# Side-chain requirements of a nanobody against a Dabb family protein

A surface that mixes charged and nonpolar groups poses a chemical problem: a binder must cover the hydrocarbon without stranding the charges away from water. The site on the target, a Dabb family protein from Labrys, was of this kind, with helical alanines and leucines set among acidic residues and a β-strand alongside. All structures and outcomes below were computed, and none was measured in a laboratory.

Target sequence: MIRHCVFLQFRNDIAEETIDELLADFALMKNIVPGLSAVVAGRNDSREGLDRGFRHGFIMDFDNEAAREAYLSHPARAALAERLLPCLDSGLDGVMVADFTL

Starting nanobody (VHH): QVQLVETGGGLVQAGGSLRLSCAASGNMSEFYYIGWYRQAPGKQRELVAAISRSGRIFYADSVQGRFTISRDNAKNAVYLQMNSLTPEDTAVYFCNALLRKGTYFIRFGDYWGQGTQVTVSS

Modelled complex:
């Protein structure tokens, strides 16, 4: 199982409703990509003062590497990523990704 | 507790049409997505169509161009118009809603109806 963690820094002028809709669209990918078994999305509520402005994110669990590849290459994911990028603070500097094999 | 009630299933000849209705007991504005799934005997349940509260729509490839999902917020209902039906569309159709849970951590809880049978005869 692969846990794909994505943390996002949105521009300050992006409405929370827009962020929520983007996160819901990422969550719907669970119902589109075979082997994408869980998606959790939301706000970073850490109290440690170490979020570095990354106040939102999502976590995806893939059954195997083939499922992760199917997600990463899916046209719906590509379209969603194109909608996401203009909303991020400083482009790709507003994305942090960590993958863990469990 | 959210409850979803499906209606509109039945028996229809190939090439025919049916309209499914999903009535929700809660406020539909709380649903990020509401949509239709189907499960044929011996197969996994699959997403057929979904509509977000902002009006964004998804269709499975197998139904694109034949099925239309719509939402009526005044009636608190979602509809699936199914045209050009084939025997491959025979399944139990379920309404499902994805809701936001929590104020700071968006979690999606699934709520399911009991299903409505659609049978397409050749």
């Amino acid at each position: 199982m692969i846990r794909h963690c994505v943390f996002l820094q949105f521009r300050n002028d992006i409405a929370e409703e827009t962020i929520d809709e983007l996160l819901a669209d990422f969550a719907l990918m669970k119902n589109i990509v075979p082997g994408l078994s869980a998606v959790v999305a939301g706000r970073n509520d850490s109290r440690e003062g170490l979020d570095r402005g990354f106040r939102h994110g999502f976590i995806m669990d893939f059954d195997n590497e083939a499922a992760r590849e199917a997600y990463l290459s899916h046209p719906a994911r590509a379209a969603l990523a194109e909608r996401l990028l203009p909303c991020l603070d400083s482009g790709l500097d507003g994305v942090m990704v960590a993958d863990f094999t469990l | 507790q959210v409850q979803l009630v499906e209606t509109g299933g039945g028996l229809v000849q190939a090439g025919g049409s049916l309209r499914l209705s999903c009535a929700a007991s809660g406020n539909m504005s709380e649903f990020y997505y509401i949509g239709w799934y189907r499960q044929a005997p011996g197969k996994q349940r699959e997403l057929v169509a979904a509509i977000s509260r902002s009006g964004r729509i998804f269709y499975a490839d197998s139904v694109q161009g034949r099925f239309t999902i719509s939402r009526d917020n005044a009636k608190n209902a979602v509809y699936l118009q199914m045209n050009s039906l084939t025997p491959e569309d025979t399944a139990v159709y379920f309404c499902n809603a994805l809701l936001r849970k929590g104020t700071y951590f968006i979690r999606f809880g699934d709520y399911w109806g009991q299903g409505t049978q659609v049978t397409v005869s050749s």

Residues were numbered sequentially along each chain, not by an antibody scheme. Each design carried mutations in the binder and was compared with the baseline, the best design up to that point.

## 1. L98E

Binder L98, in CDR3, only grazed target L28 and N31. Carrying L98E, the modelled complex appeared far less stable than the baseline. No reliable binding mode emerged, possibly because a carboxylate was costly to bury beside a leucine.

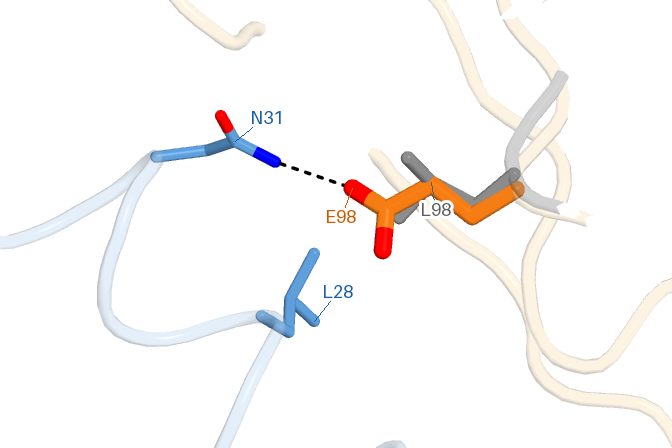
L98E near target L28 and N31, with the old side chain gray, the new one orange and target residues blue. In every panel, a dashed line is a polar contact in that particular model; the description keeps to bonds found in a majority of the models.

## 2. T103Q

T103, in CDR3, made a backbone hydrogen bond to target R43. The T103Q change seemed to do little to predicted binding, and was not kept. Q103 had no persistent contact, while binder I106 gained target L23 and binder F105 lost target A41. These changes may have offset one another.

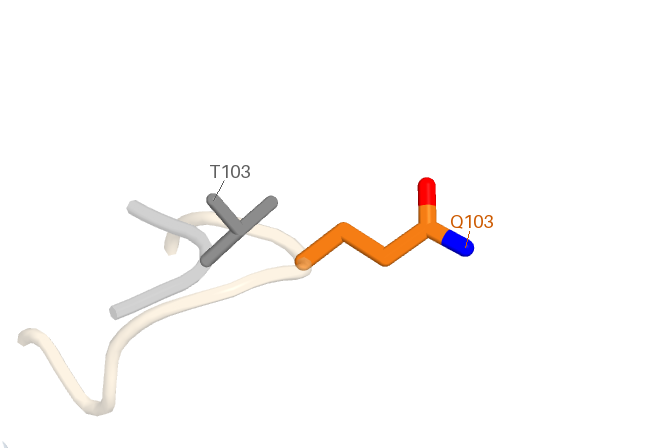
T103Q, with no target residue close enough to be drawn.

## 3. I106V

I106, in CDR3, lay against target D20 and shared a backbone hydrogen bond with target A41. Our calculations indicated that I106V favored complex formation, and it entered the baseline. Valine, also β-branched but one carbon smaller, held no lasting contact. The contacts did not explain the gain, although the loop may have settled differently.

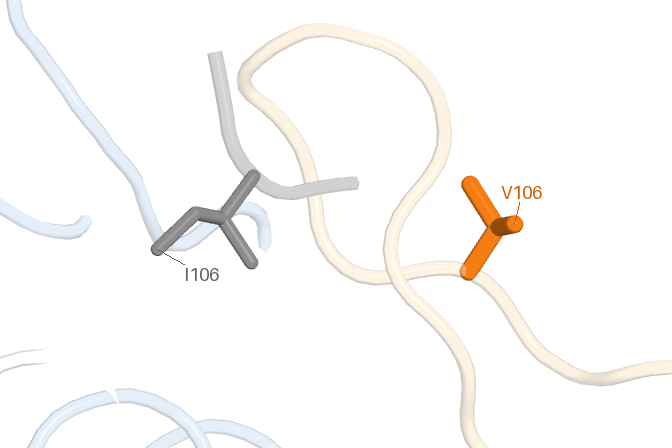
I106V, with the old binder laid onto the new pose and no target residue within drawing range.

## 4. Y33V, F58Y, R107Q

Y33 (CDR1) covered target A24, D25 and L28 and hydrogen-bonded to D25. F58 (CDR2) rested on target I32, and R107 (CDR3) lay near the like charge of target K30. With Y33V, F58Y and R107Q, predicted association seemed to improve, and all three were carried forward.

V33 retained target L28, Y58 touched target I32 and A76, and Q107 hydrogen-bonded to target N31. Binder L98 also settled against target L28. Relief of charge repulsion and a closer nonpolar fit were both plausible, but no single mutation could be credited.

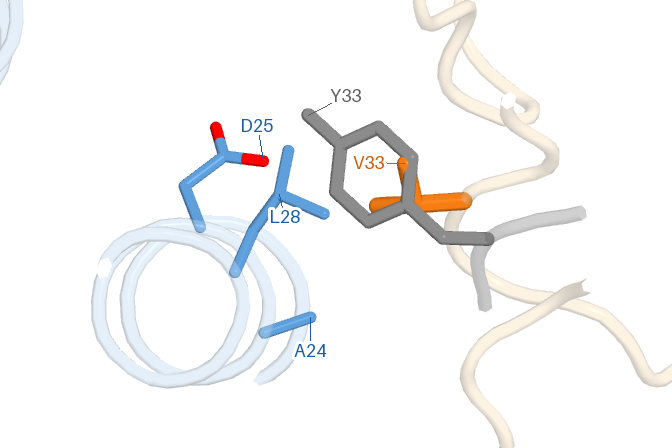
Y33V beside target A24, D25 and L28.

## 5. R56Y

R56, in CDR2, formed a salt bridge with target D25 but also pressed against the positive target R83. Carrying R56Y, the modelled complex appeared more stable, and this design became the baseline. Y56 lay against D25. Binder Y32 and R53 gained contact with target E21, and binder V33 with target A24, although binder S54 lost its hydrogen bond to E21. Removing the repulsion probably outweighed losing the salt bridge.

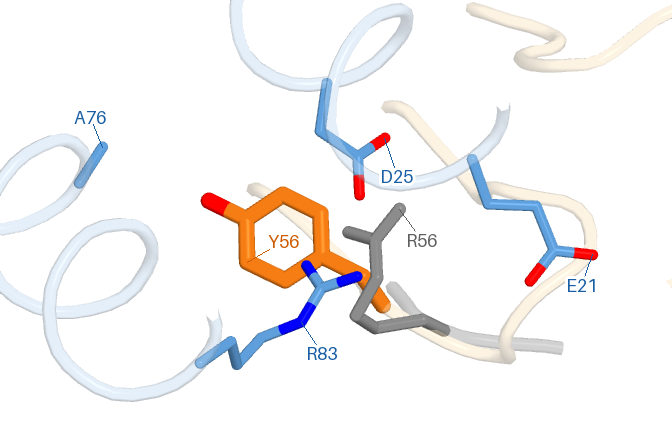
R56Y among target E21, D25, A76 and R83.

## 6. Y32F, V33F, F108L

In CDR1, Y32 contacted target D20, E21 and A24, and V33 contacted target A24 and L28. F108, in CDR3, had no regular partner. Together, Y32F, V33F and F108L seemed to hurt predicted binding badly. The binder could not be placed with confidence. Losing a hydroxyl or adding a ring near the acidic helix might have been responsible, but the effects were not separable.

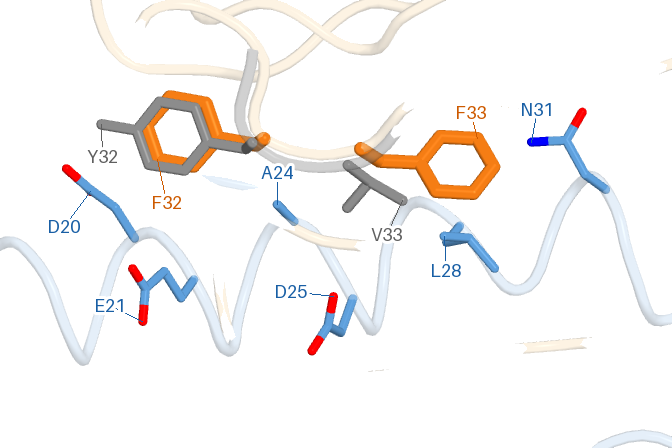
Y32F and V33F near target D20, E21, A24, D25 and L28.

## 7. V106I

V106 had no persistent target contact. Our calculations indicated that the reversion V106I disfavored complex formation, so valine stayed. Isoleucine likewise found no partner. Binder F108 gained target L28 and N31, but binder Q107 lost its hydrogen bond to N31 and binder T103 lost its packing against target R43. Position 106 therefore seemed to act indirectly, through the arrangement of CDR3.

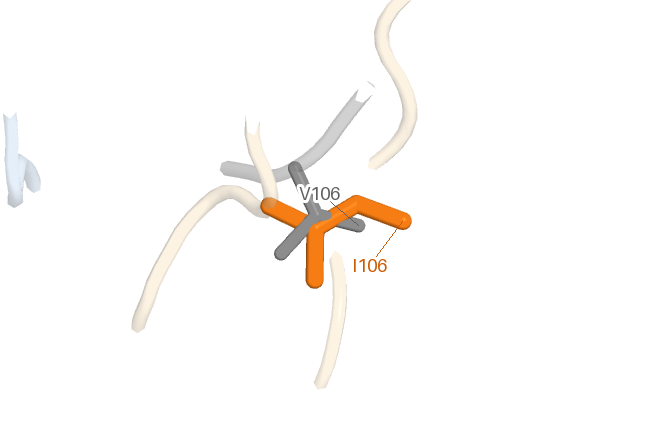
V106I, with no target residue near enough to be shown.

## 8. Y32F, V33F, L98E

Y32 and V33 spanned the target helix from D20 to L28, and L98 now lay against target A27 and L28. With Y32F, V33F and L98E, predicted association seemed to deteriorate sharply. No dependable pose was found. L98E had been damaging alone in design 1 and might have sufficed here.

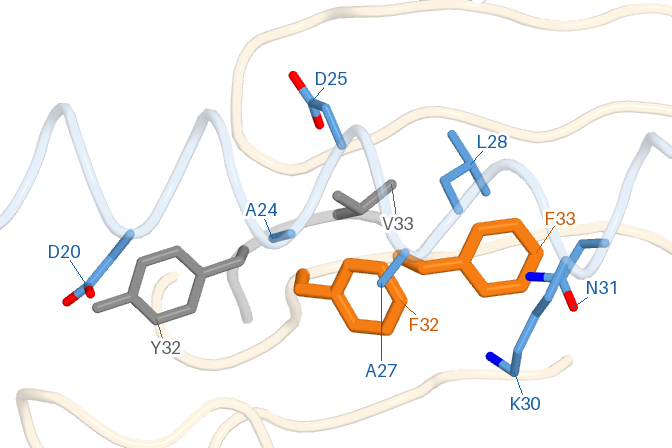
Y32F and V33F near target D20, A24, D25, L28 and N31.

## 9. S54A, F105Y, Q107E

S54 (CDR2) touched target E21 and hydrogen-bonded to target R83, while Q107 bonded to target N31. F105 (CDR3) lay against target D20, L23, A24 and A41, and now made the backbone hydrogen bond to A41 that binder I106 had originally supplied. Carrying S54A, F105Y and Q107E, the modelled complex appeared much less stable.

A54 scarcely reached its former partners, Y105 disengaged, and E107 moved to target V40. Binder L98 lost target A27 and L28, and binder T103 lost its backbone bond to target R43. This broad displacement of CDR3 was a likely cause, though not traceable to one mutation.

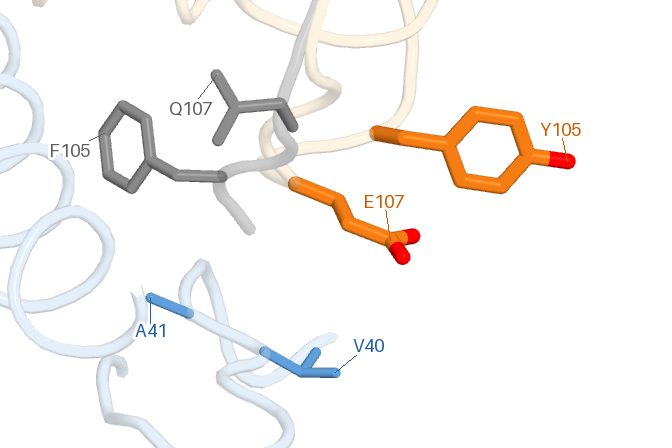
F105Y and Q107E near target V40 and A41, with the old binder laid onto the new pose.

## 10. V33F, V106I, F108L

V33 touched target A24 and L28, whereas V106 and F108 lacked stable partners. The combination of V33F, V106I and F108L seemed to hurt predicted binding severely, leaving no credible pose. V106I alone had cost less, which suggested that one or both of the other mutations contributed.

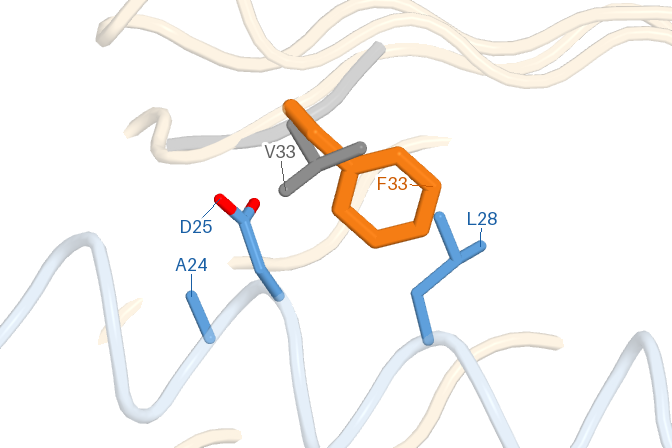
V33F beside target A24, D25 and L28.

## 11. V33F, L98E, V106I

V33 and L98 shared target L28, with V106 making no sustained contact. Our calculations indicated that V33F, L98E and V106I strongly disfavored complex formation.

The binder shifted. F33 touched target L28 and N31, E98 formed a salt bridge with target K30 and a hydrogen bond to N31, and I106 regained its backbone bond to target A41. However, binder framework residue Y37 lost its hydrogen bond and packing with N31. The new interactions apparently did not repay the disruption of the earlier fit.

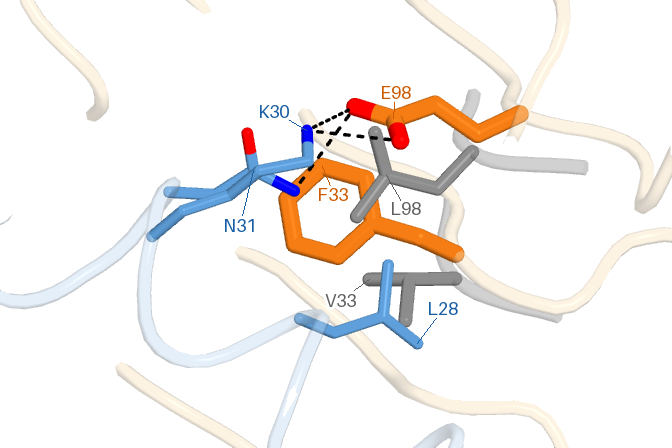
L98E and V33F near target L28, K30 and N31, with the old binder laid onto the new pose.

## 12. V33F

V33 sat against target A24 and L28. With V33F alone, predicted association seemed to deteriorate greatly, and no trustworthy pose remained. This mutation could thus have accounted for the losses in designs 6, 8, 10 and 11. Bulk alone was an incomplete explanation, since the starting design had accommodated tyrosine. A ring here may have needed its hydroxyl to satisfy target D25, or may no longer have suited the altered interface.

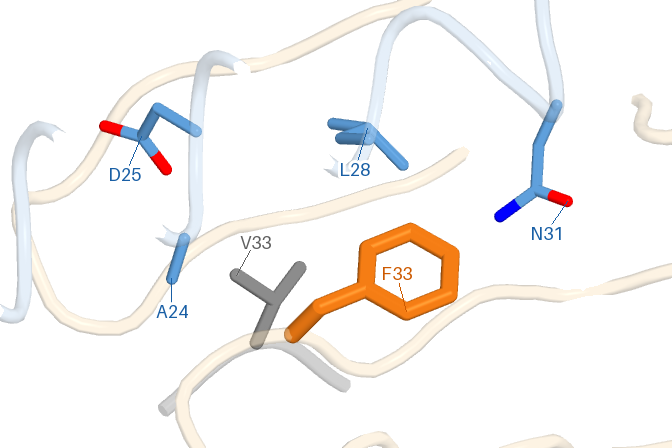
V33F among target A24, D25, L28 and N31.

## 13. Y58Q

Y58 rested on target I32. Carrying Y58Q, the modelled complex appeared far less stable, with no well-defined binding mode. Both phenylalanine and tyrosine had packed here, so the flexible, polar glutamine probably failed to replace the ring's broad nonpolar face.

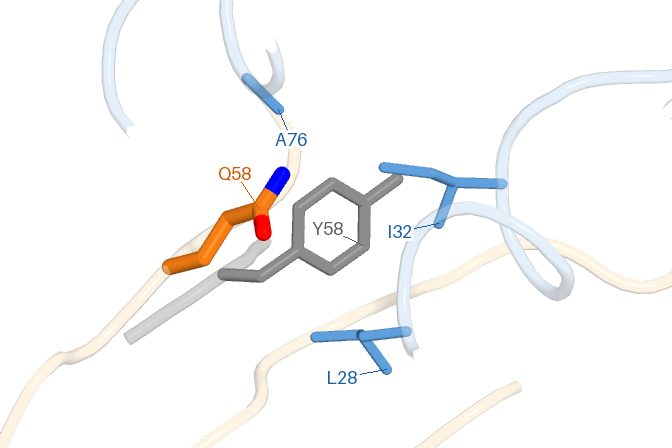
Y58Q near target L28, I32 and A76.

## 14. V33F, Y56R, F105Y

V33 contacted target A24 and L28, Y56 contacted target D25, and F105 bridged the target's helix and strand. Jointly, V33F, Y56R and F105Y seemed to hurt predicted binding greatly.

In a shifted pose, F33 covered target A24, D25 and L28. R56 recovered both its salt bridge with D25 and its repulsion with target R83, and Y105 disengaged. Each change was a plausible liability, but V33F alone had already caused a large loss.

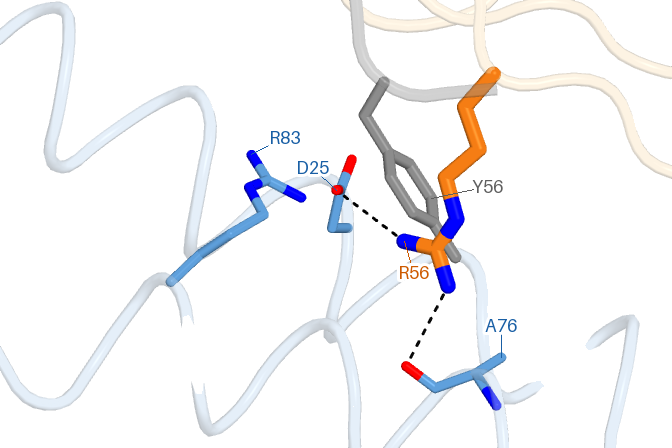
Y56R near target D25, A76 and R83.

## 15. S52D, R53K, F105Y

In CDR2, S52 skimmed target D25, and R53 formed a salt bridge with target E17 and touched target E21. F105 lay between target L23, A24 and A41. Our calculations indicated that S52D, R53K and F105Y strongly disfavored complex formation, and the binder's placement was uncertain. D52 may have repelled D25, or the hydroxyl of Y105 may have suited its nonpolar surroundings poorly. None of these mutations was tested alone.

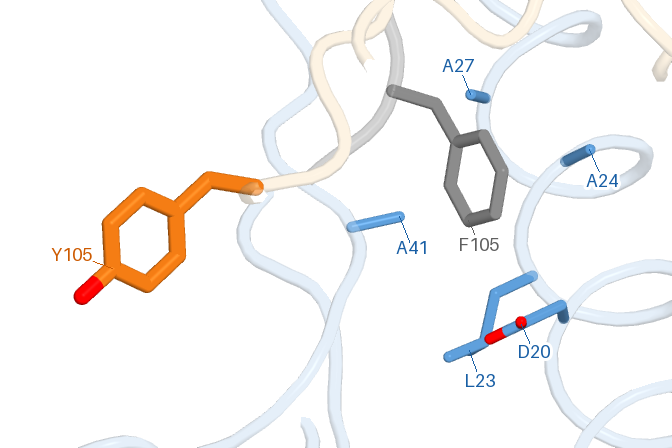
F105Y near target D20, L23, A24, A27 and A41, with the variant laid onto the earlier design's pose.

## 16. S54A

S54 touched target E21 and hydrogen-bonded to target R83. With S54A, predicted association seemed to hold, and the baseline was unchanged. A54 only brushed E21, while binder R53 lost its packing on E21 and binder Y56 lost target D25. These contacts were apparently dispensable, which pointed to F105Y, Q107E or both as the problem in design 9.

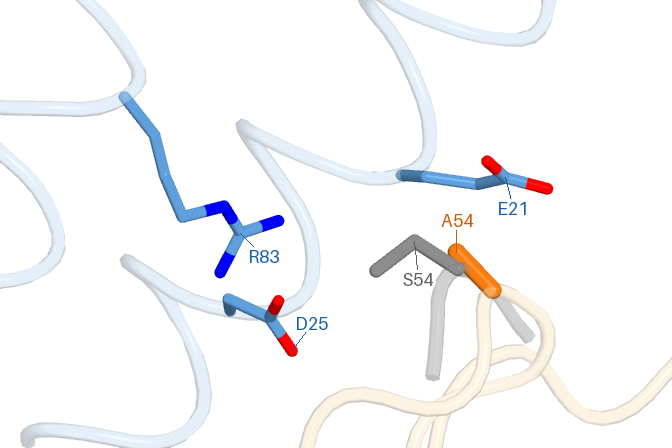
S54A near target E21, D25 and R83.

## 17. Y32P

Y32 lay across target D20, E21 and A24. Carrying Y32P, the modelled complex appeared much less stable. P32 kept E21 and A24 but not D20. Binder S54 gained hydrogen bonds to E21, whereas binder Y37 lost its bond to target N31. Proline probably covered less of the helix and constrained the CDR1 backbone.

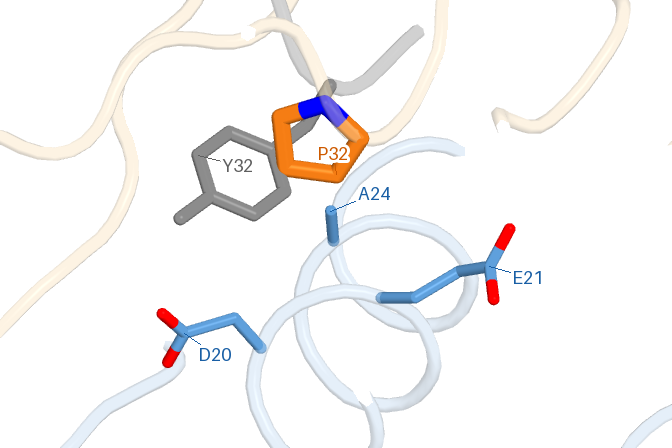
Y32P beside target D20, E21 and A24.

## Final design and preferences of the site

Design 5, carrying Y33V, R56Y, F58Y, I106V and R107Q, was the best overall. It was predicted to bind far better than the starting nanobody, although its interface was modelled with only moderate confidence.

Final sequence: QVQLVETGGGLVQAGGSLRLSCAASGNMSEFYVIGWYRQAPGKQRELVAAISRSGYIYYADSVQGRFTISRDNAKNAVYLQMNSLTPEDTAVYFCNALLRKGTYFVQFGDYWGQGTQVTVSS

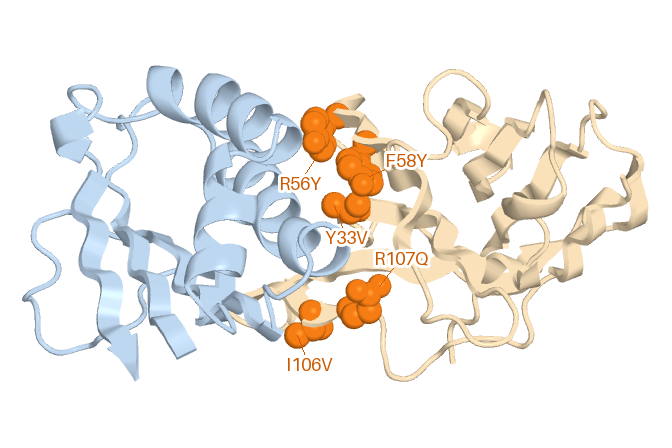
The final complex, with the target pale blue, the binder pale orange and side chains differing from the start as orange spheres.

The predictions favored nonpolar coverage of target A24, A27, L28 and I32, provided by a compact valine at binder position 33, leucine at 98 and an aromatic ring at 58. They also favored tyrosine at 32 along the acidic stretch, neutral tyrosine at 56 between target D25 and R83, and valine at 106, which probably shaped CDR3.

Other features of the preferred model were not tested in isolation. Binder F105 packed between helix and strand and bonded through its backbone to target A41, binder Y37 and Q107 hydrogen-bonded to target N31, and binder R53 and R100 paired with target E17 and D20. Binder positions 54 and 103 tolerated the substitutions tried.

The predictions argued against proline at binder position 32, phenylalanine at 33, glutamine at 58, glutamate at 98 and, less strongly, isoleucine at 106. Tyrosine at 105 was suspect, but only on evidence from combinations. A salt bridge was not favored when it brought a like charge close or accompanied disrupted packing.